# Editing a minibinder against the molybdopterin synthase sulfur carrier subunit

Our target was the molybdopterin synthase sulfur carrier subunit from an Acidobacteriota bacterium.

Target sequence: MATDIVVEIVLFARIREVCDHKGHISVQVTDGARPVECFEVLCERFPGVRQFRSTLAVAVNEEYSDWEHVLCAGDVLSFIPPVSGG

Starting minibinder sequence: QSVEDIALDKVDRIMSAVSEAGSAEERERMMNSRLKEAMKDPRMREAMRIQSGGGSAEEFADRLLKSFASDPRKAQLDLLRLYRMVLRLKEAQ

Modelled complex:
Amino acid sequence: MATDIVVEIVLFARIREVCDHKGHISVQVTDGARPVECFEVLCERFPGVRQFRSTLAVAVNEEYSDWEHVLCAGDVLSFIPPVSGG
Amino acid sequence: QSVEDIALDKVDRIMSAVSEAGSAEERERMMNSRLKEAMKDPRMREAMRIQSGGGSAEEFADRLLKSFASDPRKAQLDLLRLYRMVLRLKEAQ
């Protein structure tokens, strides 16, 4: 029995500007999904988000992670813009 | 229909300084200015106070600026935590 999970995505900085100024949304994804799958769902709703893909870092539950981290139900995913000079 | 959130807008402006400045010196200058502007908002001040562990908004801002000089990756997470606190306080009021 495949189970979907709900992941909260925090939308801030320039991402929020192209997501109708929403501060966060919830997406439903297949159990075992990764940030890359959540990003694709976000892009389906807000196509302008795709322009930032190559510059964003990933955080899960307020800790840095990567695009292939396996997510769990209730996880909070953030796409973080780069720090200049760093 | 879009809903503007002035407090979230202020955090976004601080985040923009972090990612768009051409140098660390410019980043510090831009962040300092934007943090001072953000502290004029009562909801932002409360979020900063909570994130400081009961200290002042000014103490939070000062530590955040120093953190970007010494540990910018950790400081970025602190800014994310501030953003999330502002979201939570909006729902409480």
């Amino acid at each position: 029995m495949a189970t979907d999970i709900v992941v909260e995505i925090v939308l801030f900085a320039r991402i929020r500007e192209v997501c109708d100024h929403k501060g966060h949304i919830s997406v439903q994804v297949t159990d075992g999904a990764r940030p890359v799958e959540c990003f694709e769902v976000l892009c389906e709703r807000f196509p302008g988000v795709r322009q930032f893909r190559s510059t964003l870092a990933v955080a899960v539950n307020e800790e840095y992670s990567d695009w292939e981290h396996v997510l769990c139900a209730g996880d909070v995913l953030s796409f973080i813009p780069p720090v200049s000079g760093g | 229909q879009s809903v503007e959130d002035i407090a979230l807008d202020k955090v976004d402006r601080i985040m923009s300084a972090v990612s768009e400045a051409g140098s660390a010196e410019e980043r510090e200058r831009m962040m300092n200015s934007r943090l001072k502007e953000a502290m004029k908002d009562p909801r932002m001040r409360e979020a900063m106070r909570i994130q400081s562990g009961g200290g002042s908004a000014e103490e939070f801002a000062d530590r955040l600026l120093k953190s970007f000089a010494s540990d910018p990756r950790k400081a970025q997470l602190d800014l994310l935590r501030l953003y999330r606190m502002v979201l939570r306080l909006k729902e409480a009021q």

All the structures and binding outcomes here were computed predictions, and none came from a measurement.

## 1. Y83A

We begin with Y83A, in the binder's fifth helix, which was expected to bind about as well as the starting design. The tyrosine had rested against target V10, L11 and F12, with hydrogen bonds to the target's R16 and L11 backbone. Alanine kept no lasting contact. New contacts elsewhere, including a hydrogen bond from binder D5 to target H24, may have compensated. The starting design remained the current lead.

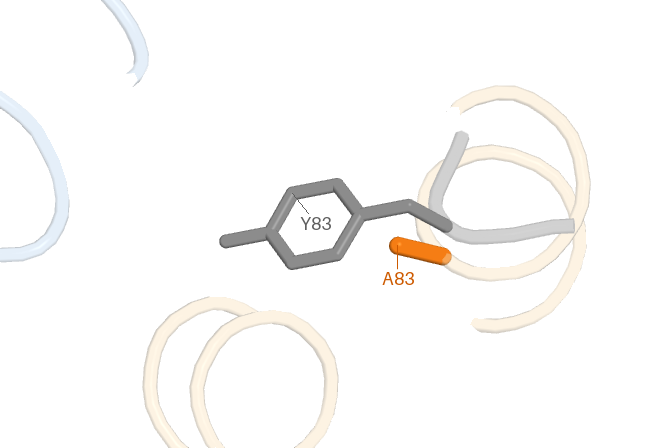
Y83A, with the old binder laid onto the new pose, the old side chain gray and the new one orange; target residues, blue in close-ups, are too distant to appear. The close-ups each come from a single predicted structure, whose polar contacts are dashed; the text goes by what most predictions agree on, which may be fewer bonds.

## 2. S2N

S2N also left the expected binding about where it was. Serine, in a loop at the binder's N-terminus, had no stable partner, and asparagine only grazed target D20. So light a touch probably offered little, and the edit was dropped.

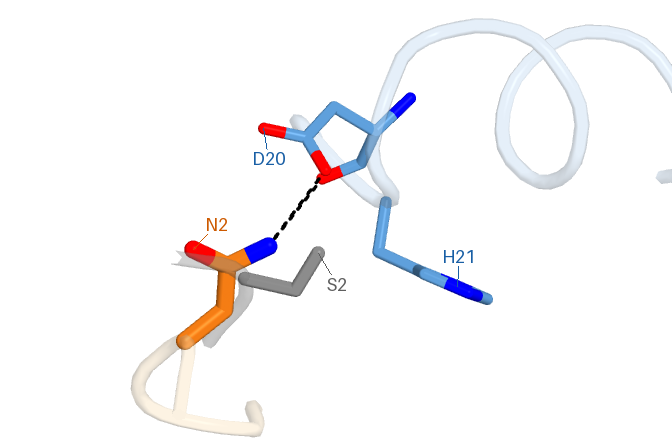
S2N with target D20 and H21.

## 3. Q51R

With Q51R, in the third helix, the candidate was expected to be a stronger binder, and it became the current lead. Yet neither glutamine nor arginine held a contact with the target. Elsewhere, binder D12 settled against target R16 and binder S19 against target P81, while binder R81 lost its salt bridge to target E62. The added positive charge may have suited the target's acidic groups at long range, but the contacts gave no clear explanation.

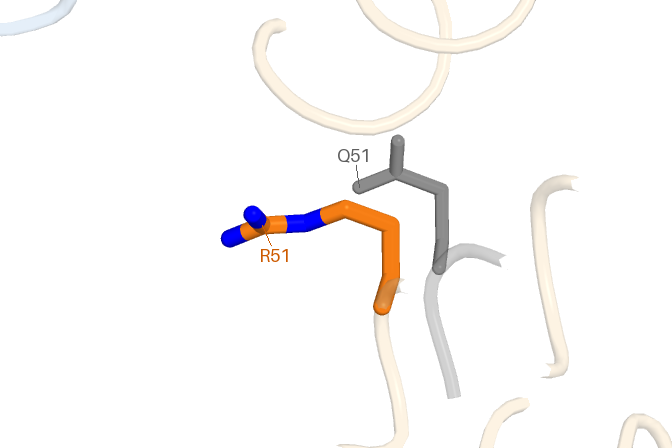
Q51R, with no target residue near enough to draw.

## 4. L8D

L8D, in the first helix, was expected to make neither a stronger nor a weaker binder than the current lead. Leucine only brushed target R16 in this pose, and aspartate found no steady partner. Exchanging a greasy side chain for a charged one presumably cost little because there was little packing to lose. Leucine stayed.

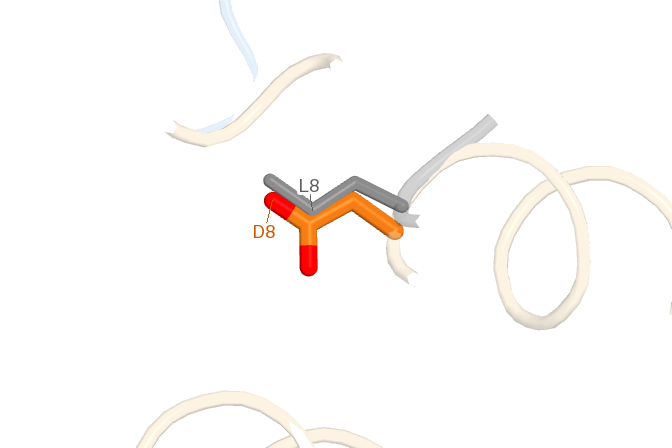
L8D, with no target residue within drawing range.

## 5. P72W

The candidate carrying P72W was expected to be a weaker binder and was set aside. Proline, in the fifth helix, lay against target V83, and the much larger tryptophan reached no additional partner. Meanwhile binder D12 traded its packing against target F12 and R16 for A13, and binder V18 lost a backbone hydrogen bond to target S84. Accommodating the large ring may have disturbed the first helix's fit.

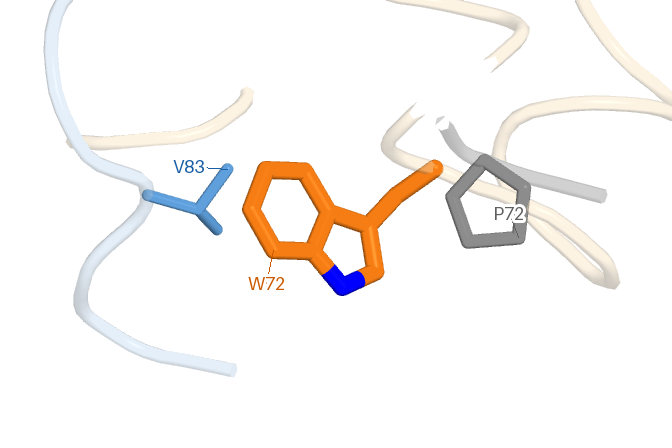
P72W with target V83.

## 6. N32R

Next came N32R, in the second helix, and a stronger binder was expected. Neither the old nor the new side chain engaged the target steadily, so any benefit was probably indirect.

Notice what happened in the first helix: binder D5 gained a hydrogen bond to target H24, and binder L8 now lay against target V10, F12, G23 and H24. Binder E20 also lost its close approach to the like-charged target E17. These changes may have outweighed contacts lost by binder V18 and S19, though how the edit caused them was unclear. The current lead now carried Q51R+N32R.

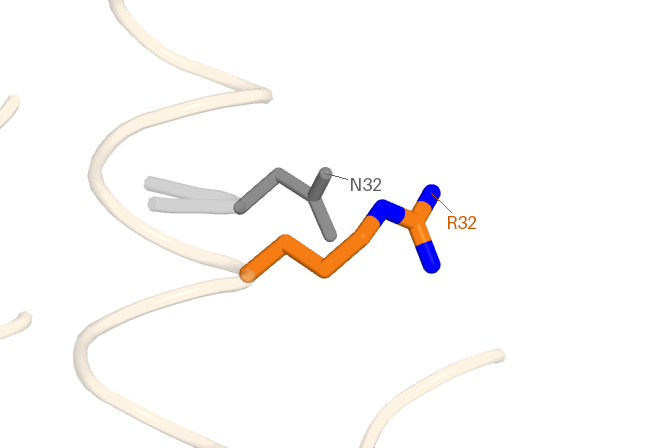
N32R, with no target residue close enough to show.

## 7. R81N

R81N, in the fifth helix, was expected to be a much weaker binder than the current lead. Arginine had leaned on target E62, hydrogen-bonded to its backbone and formed a salt bridge with target E63. The short, neutral asparagine kept only the packing, suggesting that this acidic patch needed reach and positive charge. The pose also moved, taking binder D5 off target H24 and binder L8 off target V10 and F12.

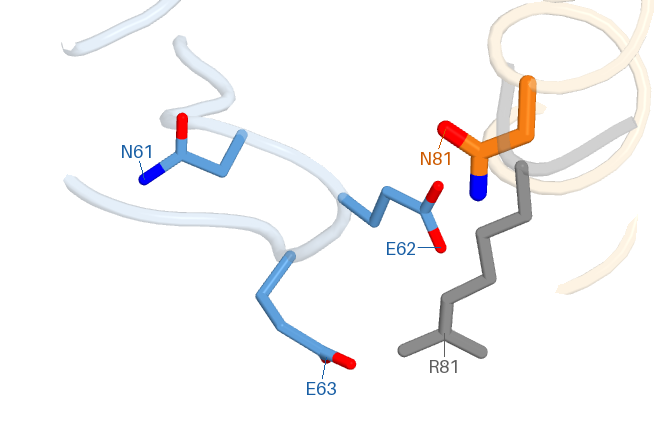
R81N with target N61, E62 and E63.

## 8. R81F

For R81F, too, the expectation was a far weaker binder. Phenylalanine still touched target E62, but its ring could supply neither arginine's hydrogen bond nor its salt bridge. The binder shifted, losing the same first-helix contacts. Bulk alone was apparently no substitute for arginine's polar chemistry, and the current lead kept R81.

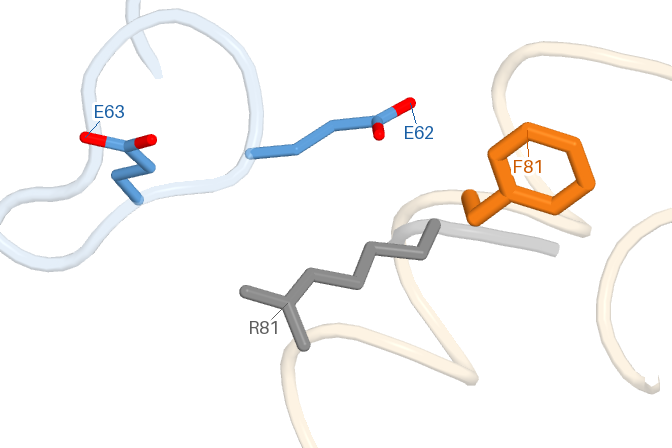
R81F with target E62 and E63.

## 9. R34K

R34K exchanged one positive residue for another in the second helix, and the result was expected to be a weaker binder. Neither residue had a lasting target contact, and binder V18 and A21 actually gained hydrogen bonds to target S84. The contacts did not explain this result. Arginine was retained.

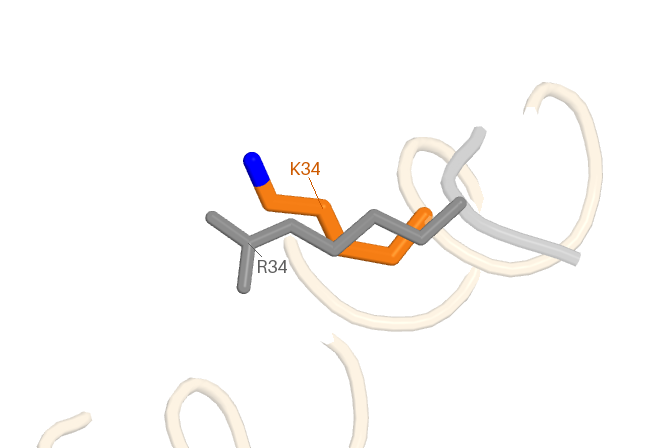
R34K, with the target too far away to draw.

## 10. R84Q

Back in the fifth helix, R84Q was expected to give a much weaker binder. Arginine had lain against target E62 and V76 and formed a salt bridge with E62. Glutamine touched target V10 and E62, but offered that glutamate only a neutral hydrogen bond. The pose changed, and binder D5 and L8 lost contacts. The charge pairing seemed to matter here as well, and the edit was not kept.

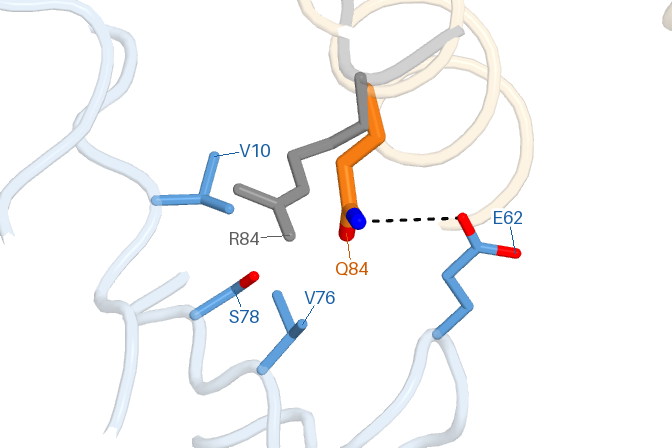
R84Q with target V10, E62, V76 and S78, the old binder overlaid on the new pose.

## 11. L77E

The L77E candidate was expected to bind about as strongly as the current lead. Leucine, in the fifth helix, had sat against target E63 and Y64. Glutamate preserved that packing, reached target E62 and hydrogen-bonded to the backbone of Y64. Those gains may have balanced the cost of bringing an acid to an acidic patch, along with contacts lost by binder D5, L8 and R73. The current lead did not change.

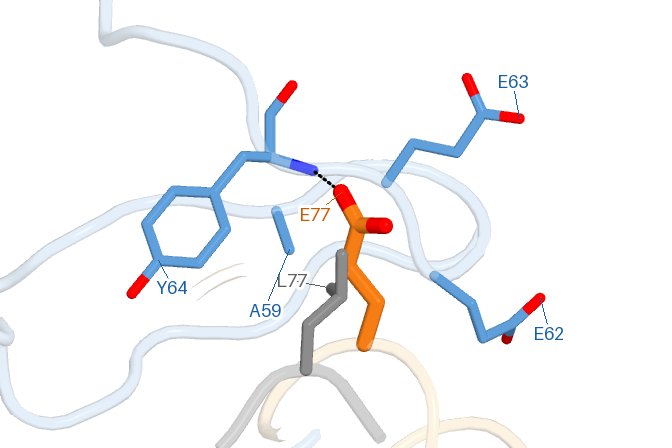
L77E with target A59, E62, E63 and Y64.

## 12. R88Q

Further along that helix, R88Q was expected to yield a weaker binder. Arginine had formed a salt bridge with target E62, whereas glutamine made no persistent contact. Binder D5 and L8 also lost contacts. Removing a positive partner from the acidic patch was a plausible cause, and the candidate went no further.

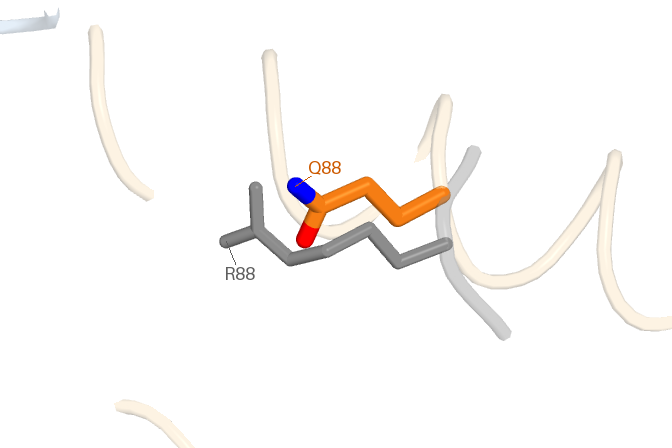
R88Q, with the old binder superimposed on the new pose and no target residue in range.

## 13. R88H

A far weaker binder was expected from R88H. Histidine, shorter than arginine and mostly uncharged at neutral pH, likewise gave up the salt bridge to target E62 and found no replacement. This time the loss of first-helix contacts came with a shift of the whole pose, which might account for the larger penalty. R88 stayed in the current lead.

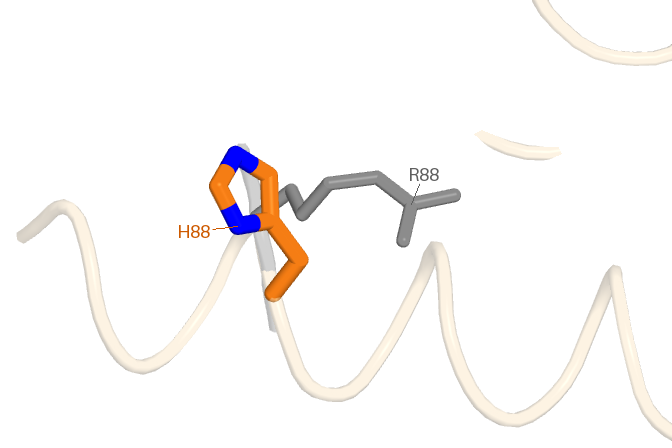
R88H, with the old binder laid onto the new pose and no target residue near enough to appear.

## 14. M15K

Turning to the first helix, M15K was expected to be a weaker binder. Methionine had nestled against target F12 and P81. Lysine kept those neighbours, added target A13 and hydrogen-bonded to the backbone of target P81 and P82.

Why didn't the extra contacts help? Placing a charge on a largely nonpolar surface may have cost more than the hydrogen bonds returned. The binder also repositioned, at the expense of contacts made by its D5 and L8. Methionine was kept.

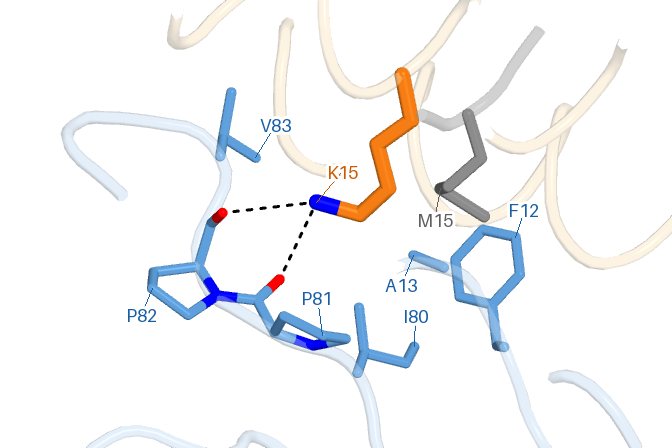
M15K with target F12, A13, I80, P81, P82 and V83.

## 15. S16E

One position along, S16E was also expected to produce a weaker binder. Serine had only skimmed target A13. Glutamate reached target R14 and formed a salt bridge, but it also came close to the negative charge of target E17. The pose moved, and binder D5 and L8 again lost contacts. Repulsion and repositioning may together have outweighed the new pairing, and the edit was discarded.

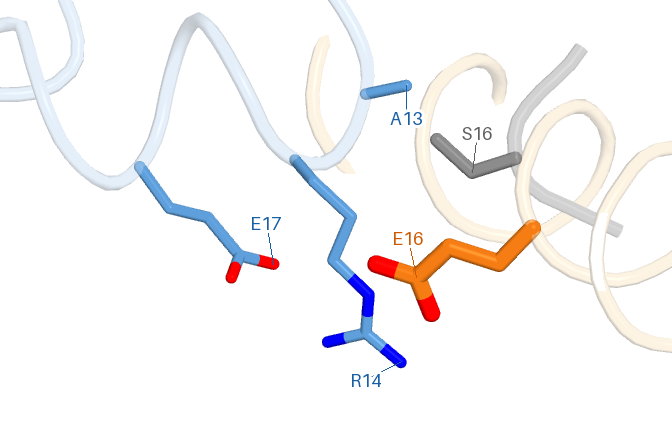
S16E with target A13, R14 and E17.

## 16. D12G

With D12G, the candidate was expected to be a much weaker binder. This first-helix aspartate had fitted against target F12 and R16, with a salt bridge to R16 and a hydrogen bond to the backbone of target A13. Glycine, having no side chain, was left with a faint touch on A13 and may also have loosened the helix. In the altered pose binder D5 paired with target R16, apparently without making up the loss. The current lead kept D12.

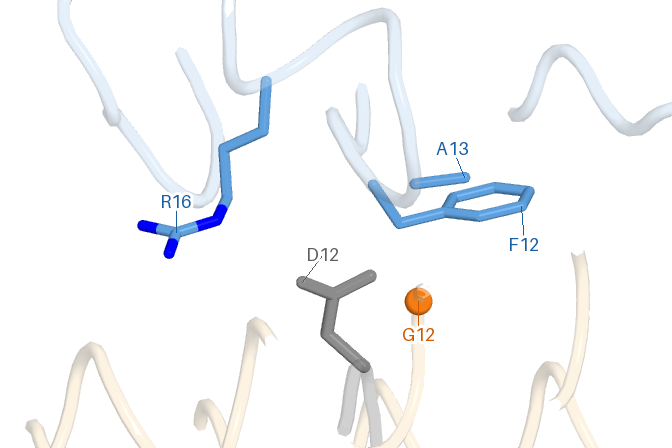
D12G with target F12, A13 and R16.

## 17. L8M

L8M swapped one hydrophobic residue for another, and it was expected to be a far weaker binder. Leucine had been tucked against target V10, F12, G23 and H24. Methionine merely grazed target R16 as the binder moved, and binder D5 lost its bond to target H24.

Recall that L8D had made little difference. That edit came before N32R, when leucine was hardly engaged. Once seated on this patch, its branched shape probably mattered much more. Leucine was retained.

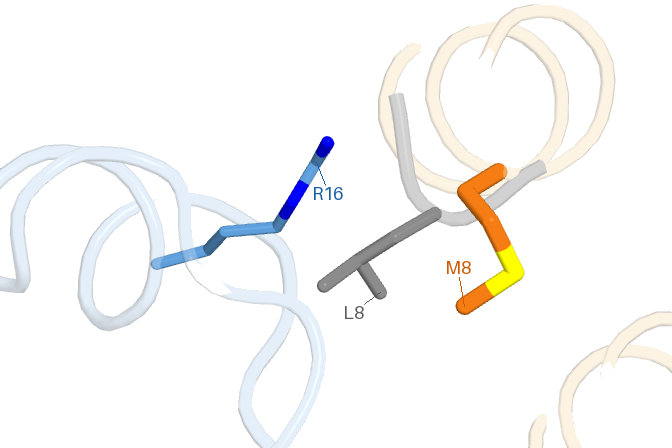
L8M with target R16, the old binder overlaid on the new pose.

## 18. D5N

D5N, about a helical turn earlier, was expected to make the binder much weaker. Aspartate had hydrogen-bonded to target H24, while asparagine only brushed target R16 in a displaced pose. Binder L8 also came away from target V10, F12 and G23. Since aspartate and asparagine are similar in size, the charged carboxylate may have been what held this end of the helix in place. The edit was dropped.

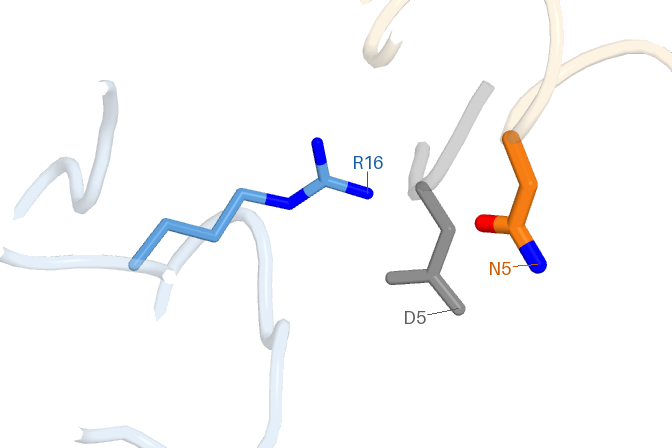
D5N with target R16, the old binder superimposed on the new pose.

## 19. R81Y

R81Y, in the fifth helix, gave a candidate expected to be a much weaker binder than the current lead. Despite its hydroxyl group, tyrosine scarcely touched target E62, and arginine's hydrogen bond to that backbone and salt bridge to target E63 were gone. The pose slid, and binder D5 and L8 lost contacts. As with asparagine and phenylalanine, the missing positive group was the likely problem, and arginine stayed.

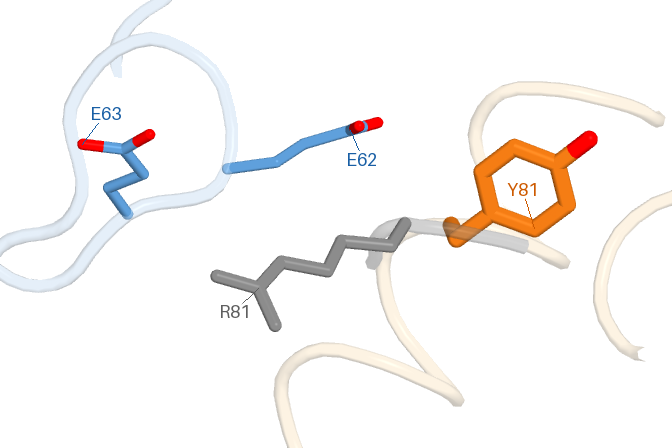
R81Y with target E62 and E63.

## The best design and what the predictions favored

The best design carried Q51R+N32R and was expected to be a far stronger binder than the starting design, with a confidently predicted interface.

Final sequence: QSVEDIALDKVDRIMSAVSEAGSAEERERMMRSRLKEAMKDPRMREAMRIRSGGGSAEEFADRLLKSFASDPRKAQLDLLRLYRMVLRLKEAQ

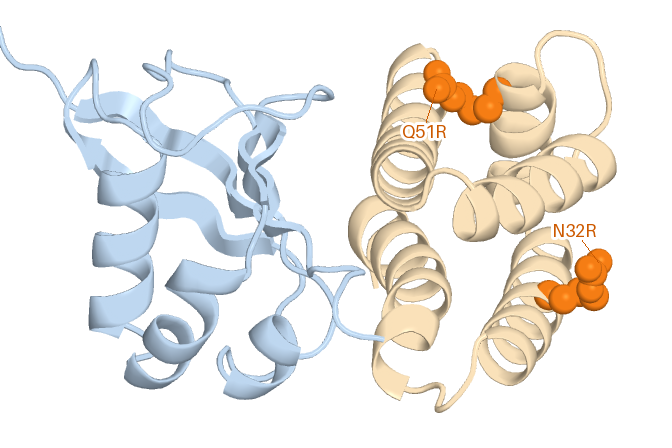
The whole final complex, with the target pale blue, the binder pale orange and the side chains of Q51R+N32R as orange spheres.

So what should we take away? Neither retained arginine held a contact with the target. The modelled interface rested on the first and fifth helices, yet edits outside it could help or, as with R34K, hurt.

On the first helix, the predictions favored aspartate at binder position 5 for target H24, leucine at 8 for the patch around target V10 and F12, aspartate at 12 for target R16 and the A13 backbone, and nonpolar methionine at 15 for target F12 and P81. The contacts of binder D5 and L8 seemed fragile, often vanishing together after distant edits.

On the fifth helix, they favored long, positive arginines at binder positions 81, 84 and 88, facing target E62 and E63, and compact proline over tryptophan at 72, beside target V83. Binder position 77 tolerated glutamate, and 83 tolerated alanine in the starting design. Binder D9, V18, R73, Q76 and L80 also made contacts but were never edited.

The things to avoid, by these predictions, were neutral replacements for the interface arginines or for binder D5 and D12, methionine in place of the seated L8, and charged residues at binder positions 15 and 16 that gained local bonds while moving the binder out of its pose.